Researcher: The target is a C-type cytochrome from Rhodanobacteraceae: MRFFLTAVFLLATPSFAMAAPATKPARLGLCAACHGETGAAQIPGAPNLAGQKRDYLREALRQYKDGRRKIPVMQAAIGPVSEADLDELATWYSEQTPVKATP

The starting design is a 91-residue minibinder: SFSGLSAAELVKLLQAKIEAGTLSVDEAAEILRELLKKVLEELKGYSKSQAIRILEAMKELYKDLLKDVDEEIRKAAEEVFEEAIEEVRNQ

Folding the sequences together gives this model.
């Protein structure tokens, strides 16, 4: 006796890793005032952030938070931001691609 | 005196006093005025509209930082930011 299981075809949509568009960090508006939402600098003297290495951005943000980088406006902006939000900001900017200028 | 502290040290002091529940109205105003004195000196290199946008964003950030402290402290902090914004408008 042969068993034929009627396979219920679960249409497993292939999990195309459609990378969900990165969720905008809660603190993005603070950063965008100088650096732009996509990391294209909005003011002279602010560096472009778009596409910089995530670990570089994360460490730079920590250095503002702990006082090793001595730019008062950045220290004031970064100091209250949680480590989780800093991670999200570093990830967001590292994933932006529209600016080709080097730092 | 708070004037010898860096901006990072002023923020850490503010956060420590919030966490300990020891922040007074006068301390909040003093710490934030000194912080904003350092920020305003740096913002002189920016246009007025850019400087105001930065200060408005900082005001909202610090309102969130202070959301659980007494209303008197939150109001004093907001007034300090509004004074800094008005100072930029008058430059």
């Amino acid at each position: 006796m042969r068993f034929f299981l009627t396979a219920v075809f679960l249409l497993a949509t292939p999990s195309f890793a459609m990378a969900a568009p990165a969720t905008k960090p809660a603190r993005l508006g603070l950063c965008a005032a100088c650096h732009g939402e996509t990391g294209a600098a909005q003011i002279p003297g602010a560096p472009n952030l778009a596409g910089q290495k995530r670990d570089y951005l994360r460490e730079a943000l920590r250095q503002y938070k702990d006082g090793r980088r001595k730019i008062p406006v950045m220290q004031a902006a970064i100091g209250p931001v949680s480590e989780a939000d800093l991670d999200e900001l570093a990830t967001w900017y590292s994933e932006q691609t529209p600016v080709k200028a080097t730092p | 005196s708070f004037s010898g502290l860096s901006a990072a040290e002023l923020v850490k002091l503010l956060q420590a006093k919030i966490e300990a529940g020891t922040l007074s109205v006068d301390e909040a105003a003093e710490i934030l005025r000194e912080l904003l004195k350092k920020v305003l000196e740096e913002l002189k290199g920016y246009s007025k509209s850019q400087a105001i946008r930065i200060l408005e964003a900082m005001k909202e950030l610090y309102k969130d930082l202070l959301k659980d402290v007494d209303e008197e402290i939150r109001k004093a902090a907001e007034e300090v930011f509004e004074e800094a914004i008005e100072e930029v408008r008058n430059q």

Where do they meet?

Modeller: Three binder helices cover a largely nonpolar target patch from Pro72 to Pro80, flanked by Arg27, Leu30, Cys34, Ile43 and Asp66. Every structure and binding effect here is computed, not measured.

Researcher: Binder Leu35 touches target Ala76, and binder Asp64 forms a salt bridge with target Arg27. Would Leu35Phe with Asp64Ile loosen the grip?

Modeller: Yes, the predicted grip loosens greatly. No reliable pose emerges, so crowding by the ring and loss of the charge pair are only possible explanations.

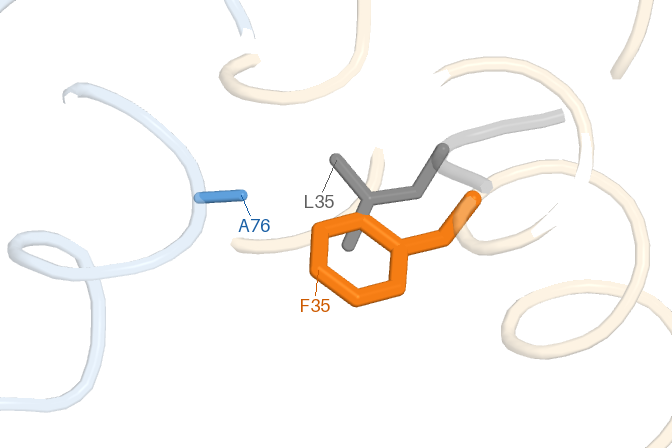
Leu35Phe beside target Ala76, with the old side chain gray, the new one orange and target residues blue. These views use one predicted model apiece and draw its polar contacts as dashes; the text follows the consensus of the predictions, so the two can differ.

Researcher: Binder Met58 lies against target Val73, Ala76 and Ala77, and binder Leu65 against target Pro80. Does Met58Arg with Leu65Ala enhance binding?

Modeller: No, it sharply reduces predicted binding. The arginine hydrogen-bonds to target Val73's backbone, but the alanine hardly reaches Pro80, and binder Ala8 loses its backbone bond to target Gln75. Burying a charge while thinning the packing is probably costly.

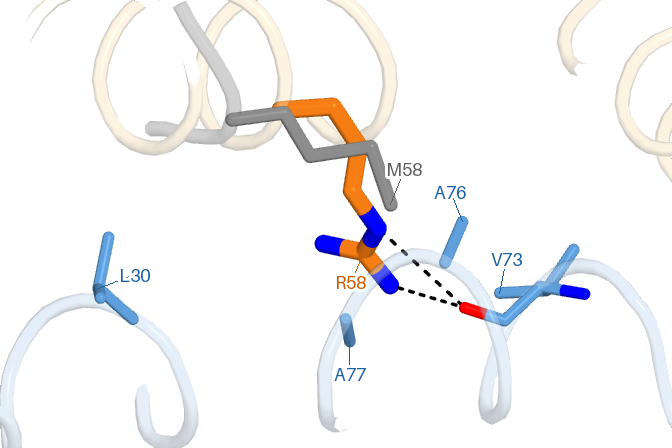
Met58Arg among target Leu30, Val73, Ala76 and Ala77.

Researcher: Binder Lys38 rests on target Pro72, and binder Glu42 hydrogen-bonds to target Val73's backbone. Is Lys38Phe with Glu42Leu enhancing, neutral or detrimental?

Modeller: Highly detrimental in the prediction, with no dependable pose. Leucine's side chain cannot make that hydrogen bond, which may contribute.

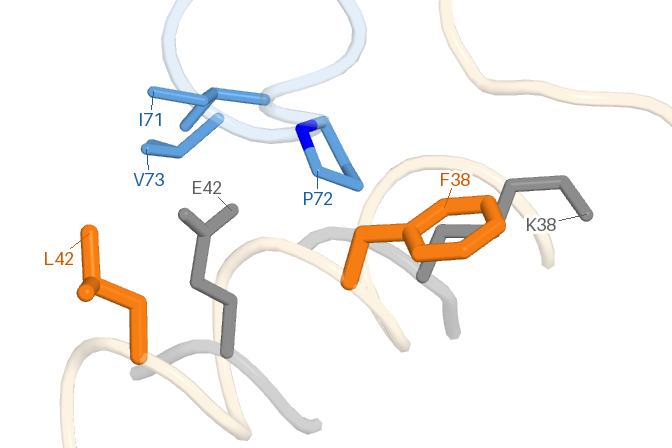
Lys38Phe and Glu42Leu near target Ile71, Pro72 and Val73.

Researcher: Binder Val11 contacts target Gly79 and Pro80, and binder Val39 contacts target Val73. What happens with Val11Met and Val39Tyr?

Modeller: Modelled binding gets much weaker. The binder's placement is uncertain, though the larger side chains may not fit where the valines sit.

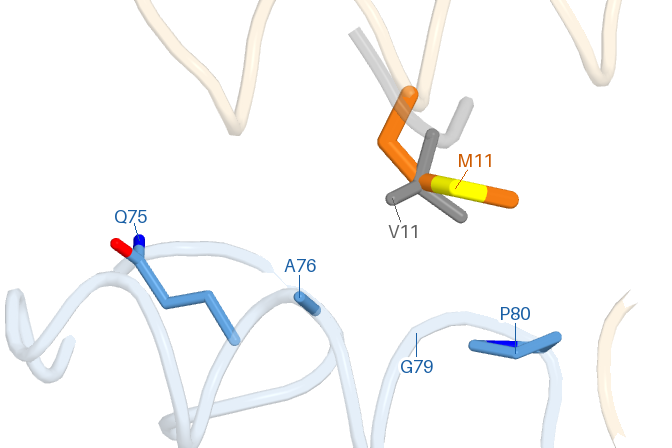
Val11Met near target Gln75, Ala76, Gly79 and Pro80.

Researcher: Binder Lys12 bonds to target Asp66's backbone, and binder Ile54 touches target Cys34. Does Lys12Tyr with Ile54Met gain or lose affinity?

Modeller: Neither; predicted affinity is about the same. The tyrosine makes no lasting contact, while the methionine reaches target Cys34 and Val73. The effects may be small or may cancel.

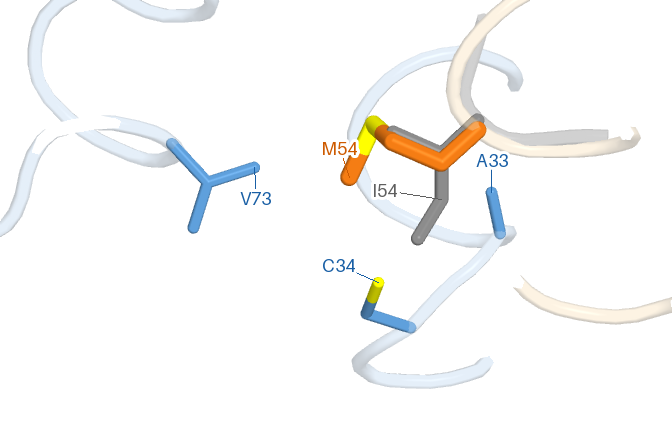
Ile54Met beside target Ala33, Cys34 and Val73.

Researcher: Binder Gln15 grazes target Gly79 and Pro80, while binder Val80 has no consistent partner. Would Gln15Lys with Val80Ala lose grip?

Modeller: No, the expected grip stays much the same. The lysine bonds to target Gly79's backbone, but repulsion from nearby target Lys65 may offset that.

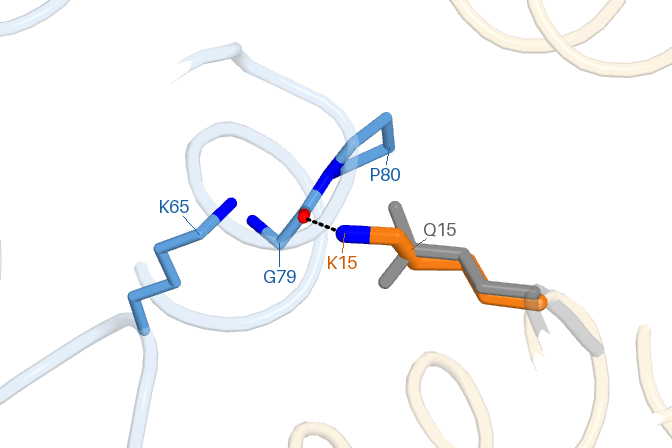
Gln15Lys near target Lys65, Gly79 and Pro80.

Researcher: Does Lys12Tyr with Leu65Met enhance binding? The original residues contact target Asp66 and Pro80, respectively.

Modeller: No, computed binding is essentially unaltered, so the starting design remains the current lead. The tyrosine again disengages, the methionine keeps the Pro80 contact, and binder Gln15 gains a bond to target Gly79's backbone. Methionine seems an adequate nonpolar substitute here.

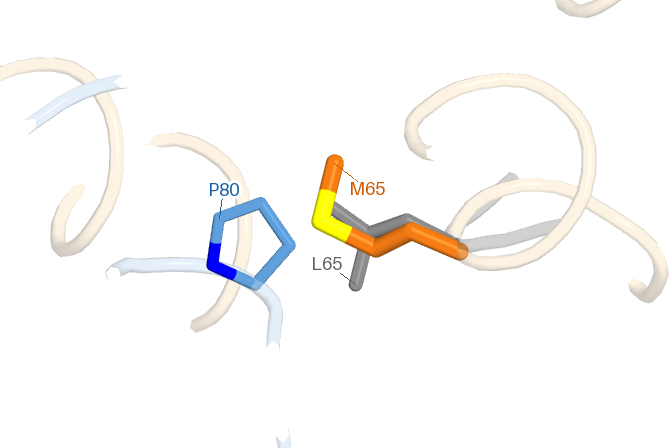
Leu65Met beside target Pro80.

Researcher: How would you classify Gln15Lys with Met58Leu? The glutamine skims target Gly79 and Pro80, and the methionine covers target Val73, Ala76 and Ala77.

Modeller: Enhancing, by prediction, and both changes enter the current lead. The lysine bonds to target Gly79's backbone, still near Lys65. The leucine keeps both alanines but leaves Val73, and binder Leu61 loses touch with target Arg27. Since Gln15Lys made little difference in its earlier pairing, a better fit of leucine against the alanines is plausible, though neither change appears alone.

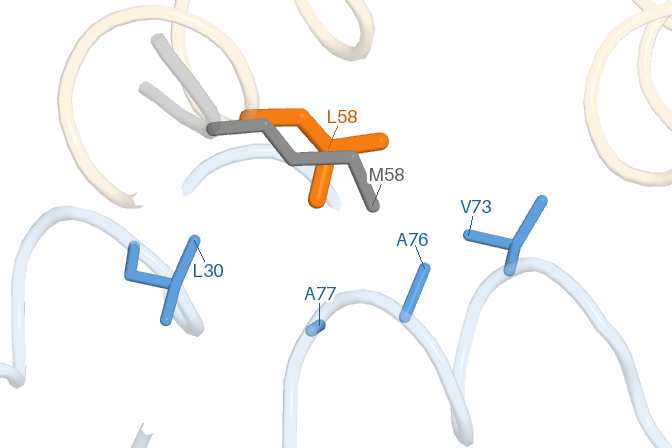
Met58Leu among target Leu30, Val73, Ala76 and Ala77.

Researcher: In that lead, binder Ala7 touches target Pro72 and Gln75, and binder Val39 touches target Val73. Does Ala7Ser with Val39Ile gain or lose affinity?

Modeller: Neither; modelled affinity is roughly unchanged. The serine keeps both contacts, and the isoleucine adds target Pro72. These modest increases in size appear to be tolerated.

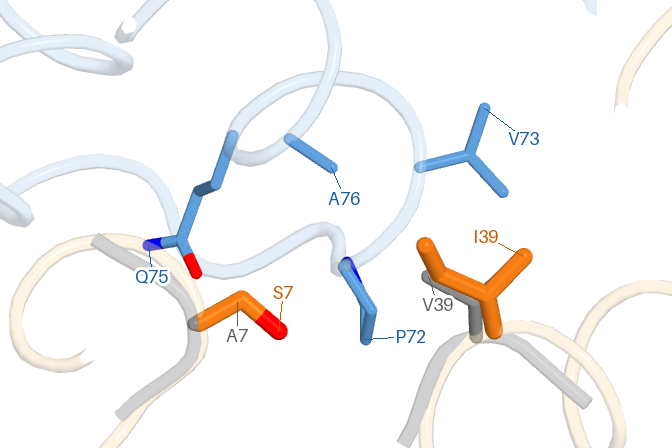
Ala7Ser and Val39Ile near target Pro72, Val73, Gln75 and Ala76.

Researcher: Would Ala7Tyr with Val11Ser lose grip? They replace that same alanine and the valine against target Gly79 and Pro80.

Modeller: Yes, the predicted grip loosens severely. The tyrosine retains the alanine's partners, but the serine loses Pro80. Binder Ala8 leaves target Gln75 for Asp66, and binder Lys15 loses its backbone partner. This suggests the first helix shifts, at a cost that new contacts elsewhere cannot repay.

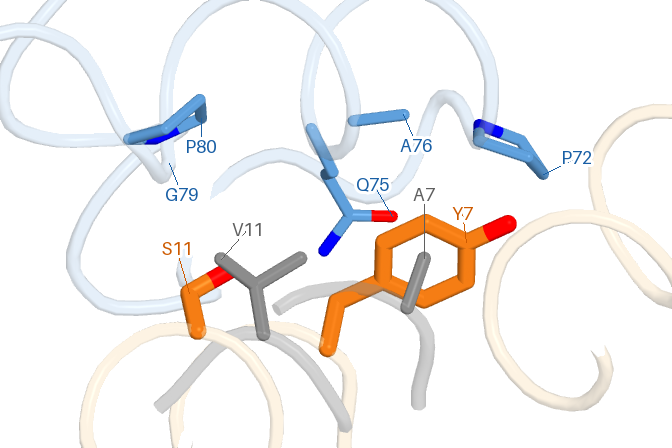
Ala7Tyr and Val11Ser near target Pro72, Gln75, Gly79 and Pro80.

Researcher: Binder Gln50 touches target Ile43. Binder Tyr62 lies against target Ala76 and Pro80, bonding to Ala76's backbone. Does Gln50Ile with Tyr62Phe enhance binding?

Modeller: No, it reduces computed binding. Both positions keep their packing, and binder Ile54 gains target Val73. Phenylalanine lacks the hydroxyl for the backbone bond, which is the likelier cause.

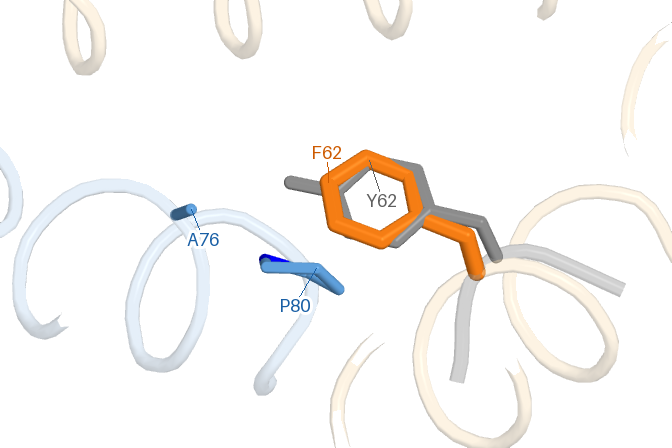
Tyr62Phe beside target Ala76 and Pro80.

Researcher: Binder Ala8 has a backbone hydrogen bond with target Gln75, and binder Glu42 bonds to target Val73's backbone. How would you classify Ala8Ser with Glu42Ala?

Modeller: Strongly detrimental to predicted affinity. The serine still touches Gln75 and the new alanine touches target Pro72, but both hydrogen bonds vanish, probably removing two anchors at once.

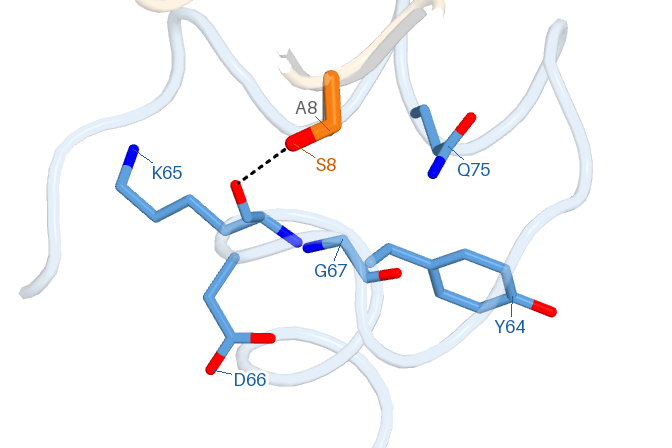
Ala8Ser near target Lys65, Asp66, Gly67 and Gln75.

Researcher: Binder Lys15 bonds to target Gly79 near Lys65, and binder Tyr46, in a loop, touches target Ile43. What happens with Lys15Ala and Tyr46Met?

Modeller: Very little happens to expected binding. The alanine has no stable contact, while the methionine keeps Ile43. Losing a bond and a repulsion together may roughly balance.

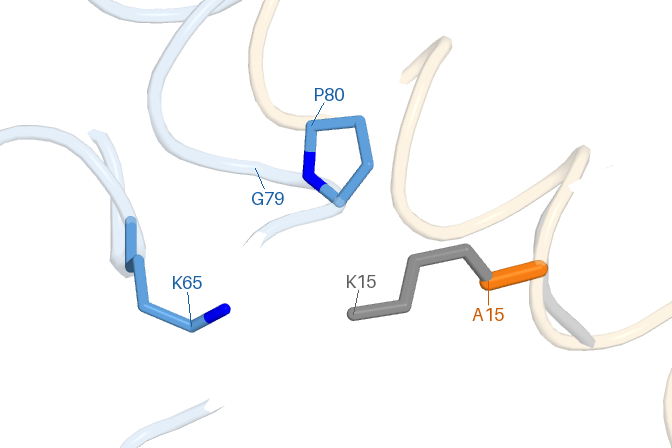
Lys15Ala near target Lys65, Gly79 and Pro80.

Researcher: Does Lys15Gln with Asp64Tyr gain or lose affinity? They replace that same lysine and the aspartate paired with target Arg27.

Modeller: It loses predicted affinity. The glutamine only brushes target Gly79 and Pro80, and the tyrosine rests against Arg27 without a salt bridge. Because the lysine seems dispensable, the missing charge pair is the stronger suspect.

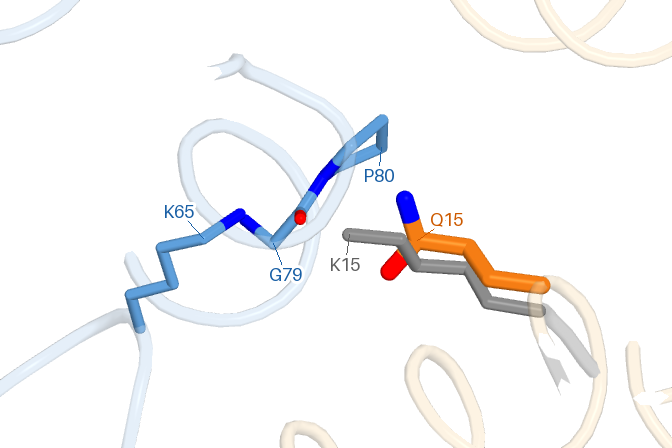
Lys15Gln near target Lys65, Gly79 and Pro80.

Researcher: Would Val11Ile with Glu42Lys lose grip? The valine meets target Gly79 and Pro80, and the glutamate bonds to target Val73.

Modeller: Yes, the modelled grip is far looser. The isoleucine trades target Pro80 for Ala76, the lysine touches target Ile71 and Val73 without the bond, and binder Ala8 separates from target Gln75. Either added bulk on the first helix or the lost bond could be responsible.

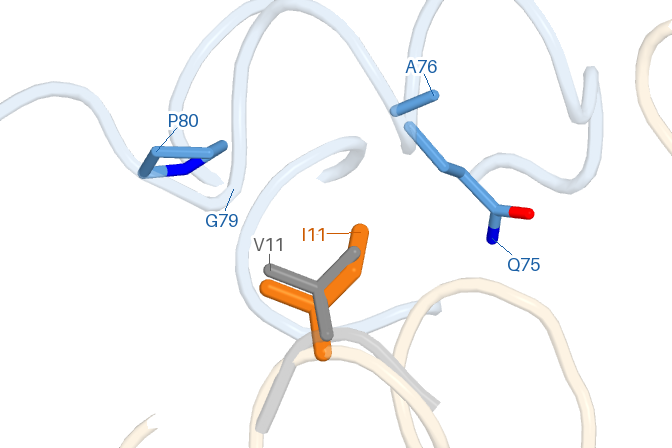
Val11Ile near target Gln75, Ala76, Gly79 and Pro80.

Researcher: Does Ala8Tyr with Glu42Leu enhance binding? The existing residues bond to target Gln75 and Val73, respectively.

Modeller: No, it reduces predicted binding. The tyrosine keeps the backbone bond and reaches target Lys65, Asp66 and Gly67, while the leucine touches Val73 without bonding. The added surface apparently fails to compensate.

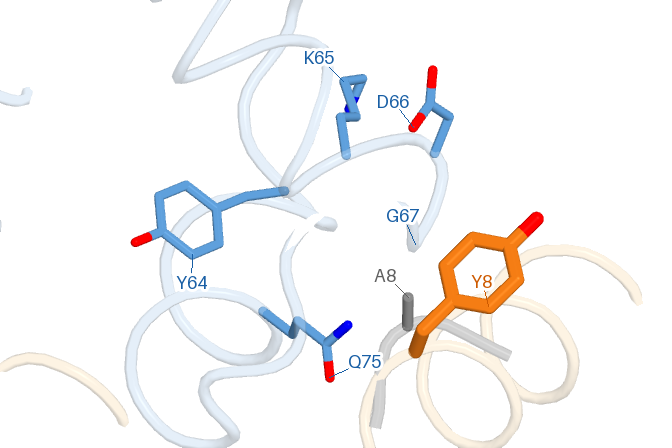
Ala8Tyr near target Lys65, Asp66, Gly67 and Gln75.

Researcher: Binder Glu42 bonds to target Val73's backbone, and binder Ala57 scarcely reaches target Leu30. Is Glu42Gln with Ala57Leu enhancing, neutral or detrimental?

Modeller: Enhancing in the prediction, so both changes join the current lead. The glutamine preserves the bond and packing, and the leucine settles against Leu30. An amide is a natural donor to a backbone carbonyl, and leucine can bury more nonpolar surface, so either or both may help.

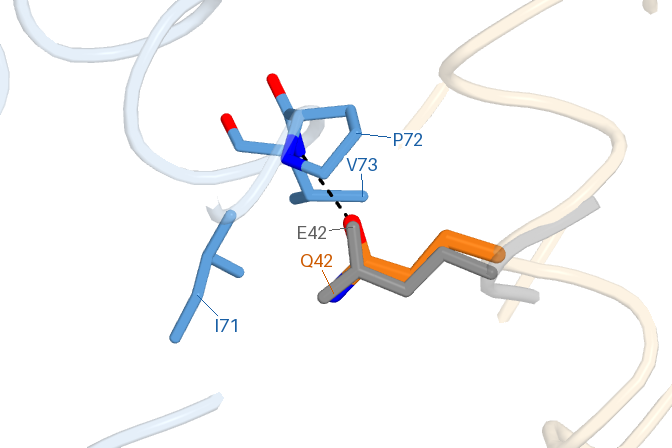
Glu42Gln beside target Ile71, Pro72 and Val73.

Researcher: Which design is best overall?

Modeller: The one carrying Gln15Lys, Glu42Gln, Ala57Leu and Met58Leu, which has a confidently modelled interface and is predicted to bind far better than the start: SFSGLSAAELVKLLKAKIEAGTLSVDEAAEILRELLKKVLEQLKGYSKSQAIRILELLKELYKDLLKDVDEEIRKAAEEVFEEAIEEVRNQ

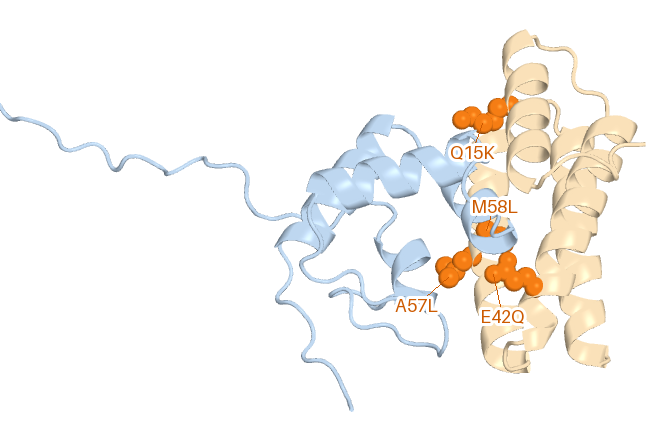
The final complex, with the target pale blue, the binder pale orange and side chains that differ from the start as orange spheres.

Researcher: What does this target want from a binder?

Modeller: The predictions favor a nonpolar third helix, with leucines at binder positions 57, 58, 61 and 65 covering target Leu30, Ala76, Ala77 and Pro80. They also favor polar anchors from binder to target: Gln42 to Val73's backbone, Tyr62 to Ala76's backbone, Asp64 to Arg27, and Ala8's backbone bond to Gln75. Valine looks best at binder position 11, while positions 12, 15 and 46 appear more forgiving.

Because the changes come in pairs, individual roles remain inferences. Still, the predictions argue against a charge at binder position 58, aromatic bulk at 7, 35, 38 or 39, and giving up a polar anchor for extra packing.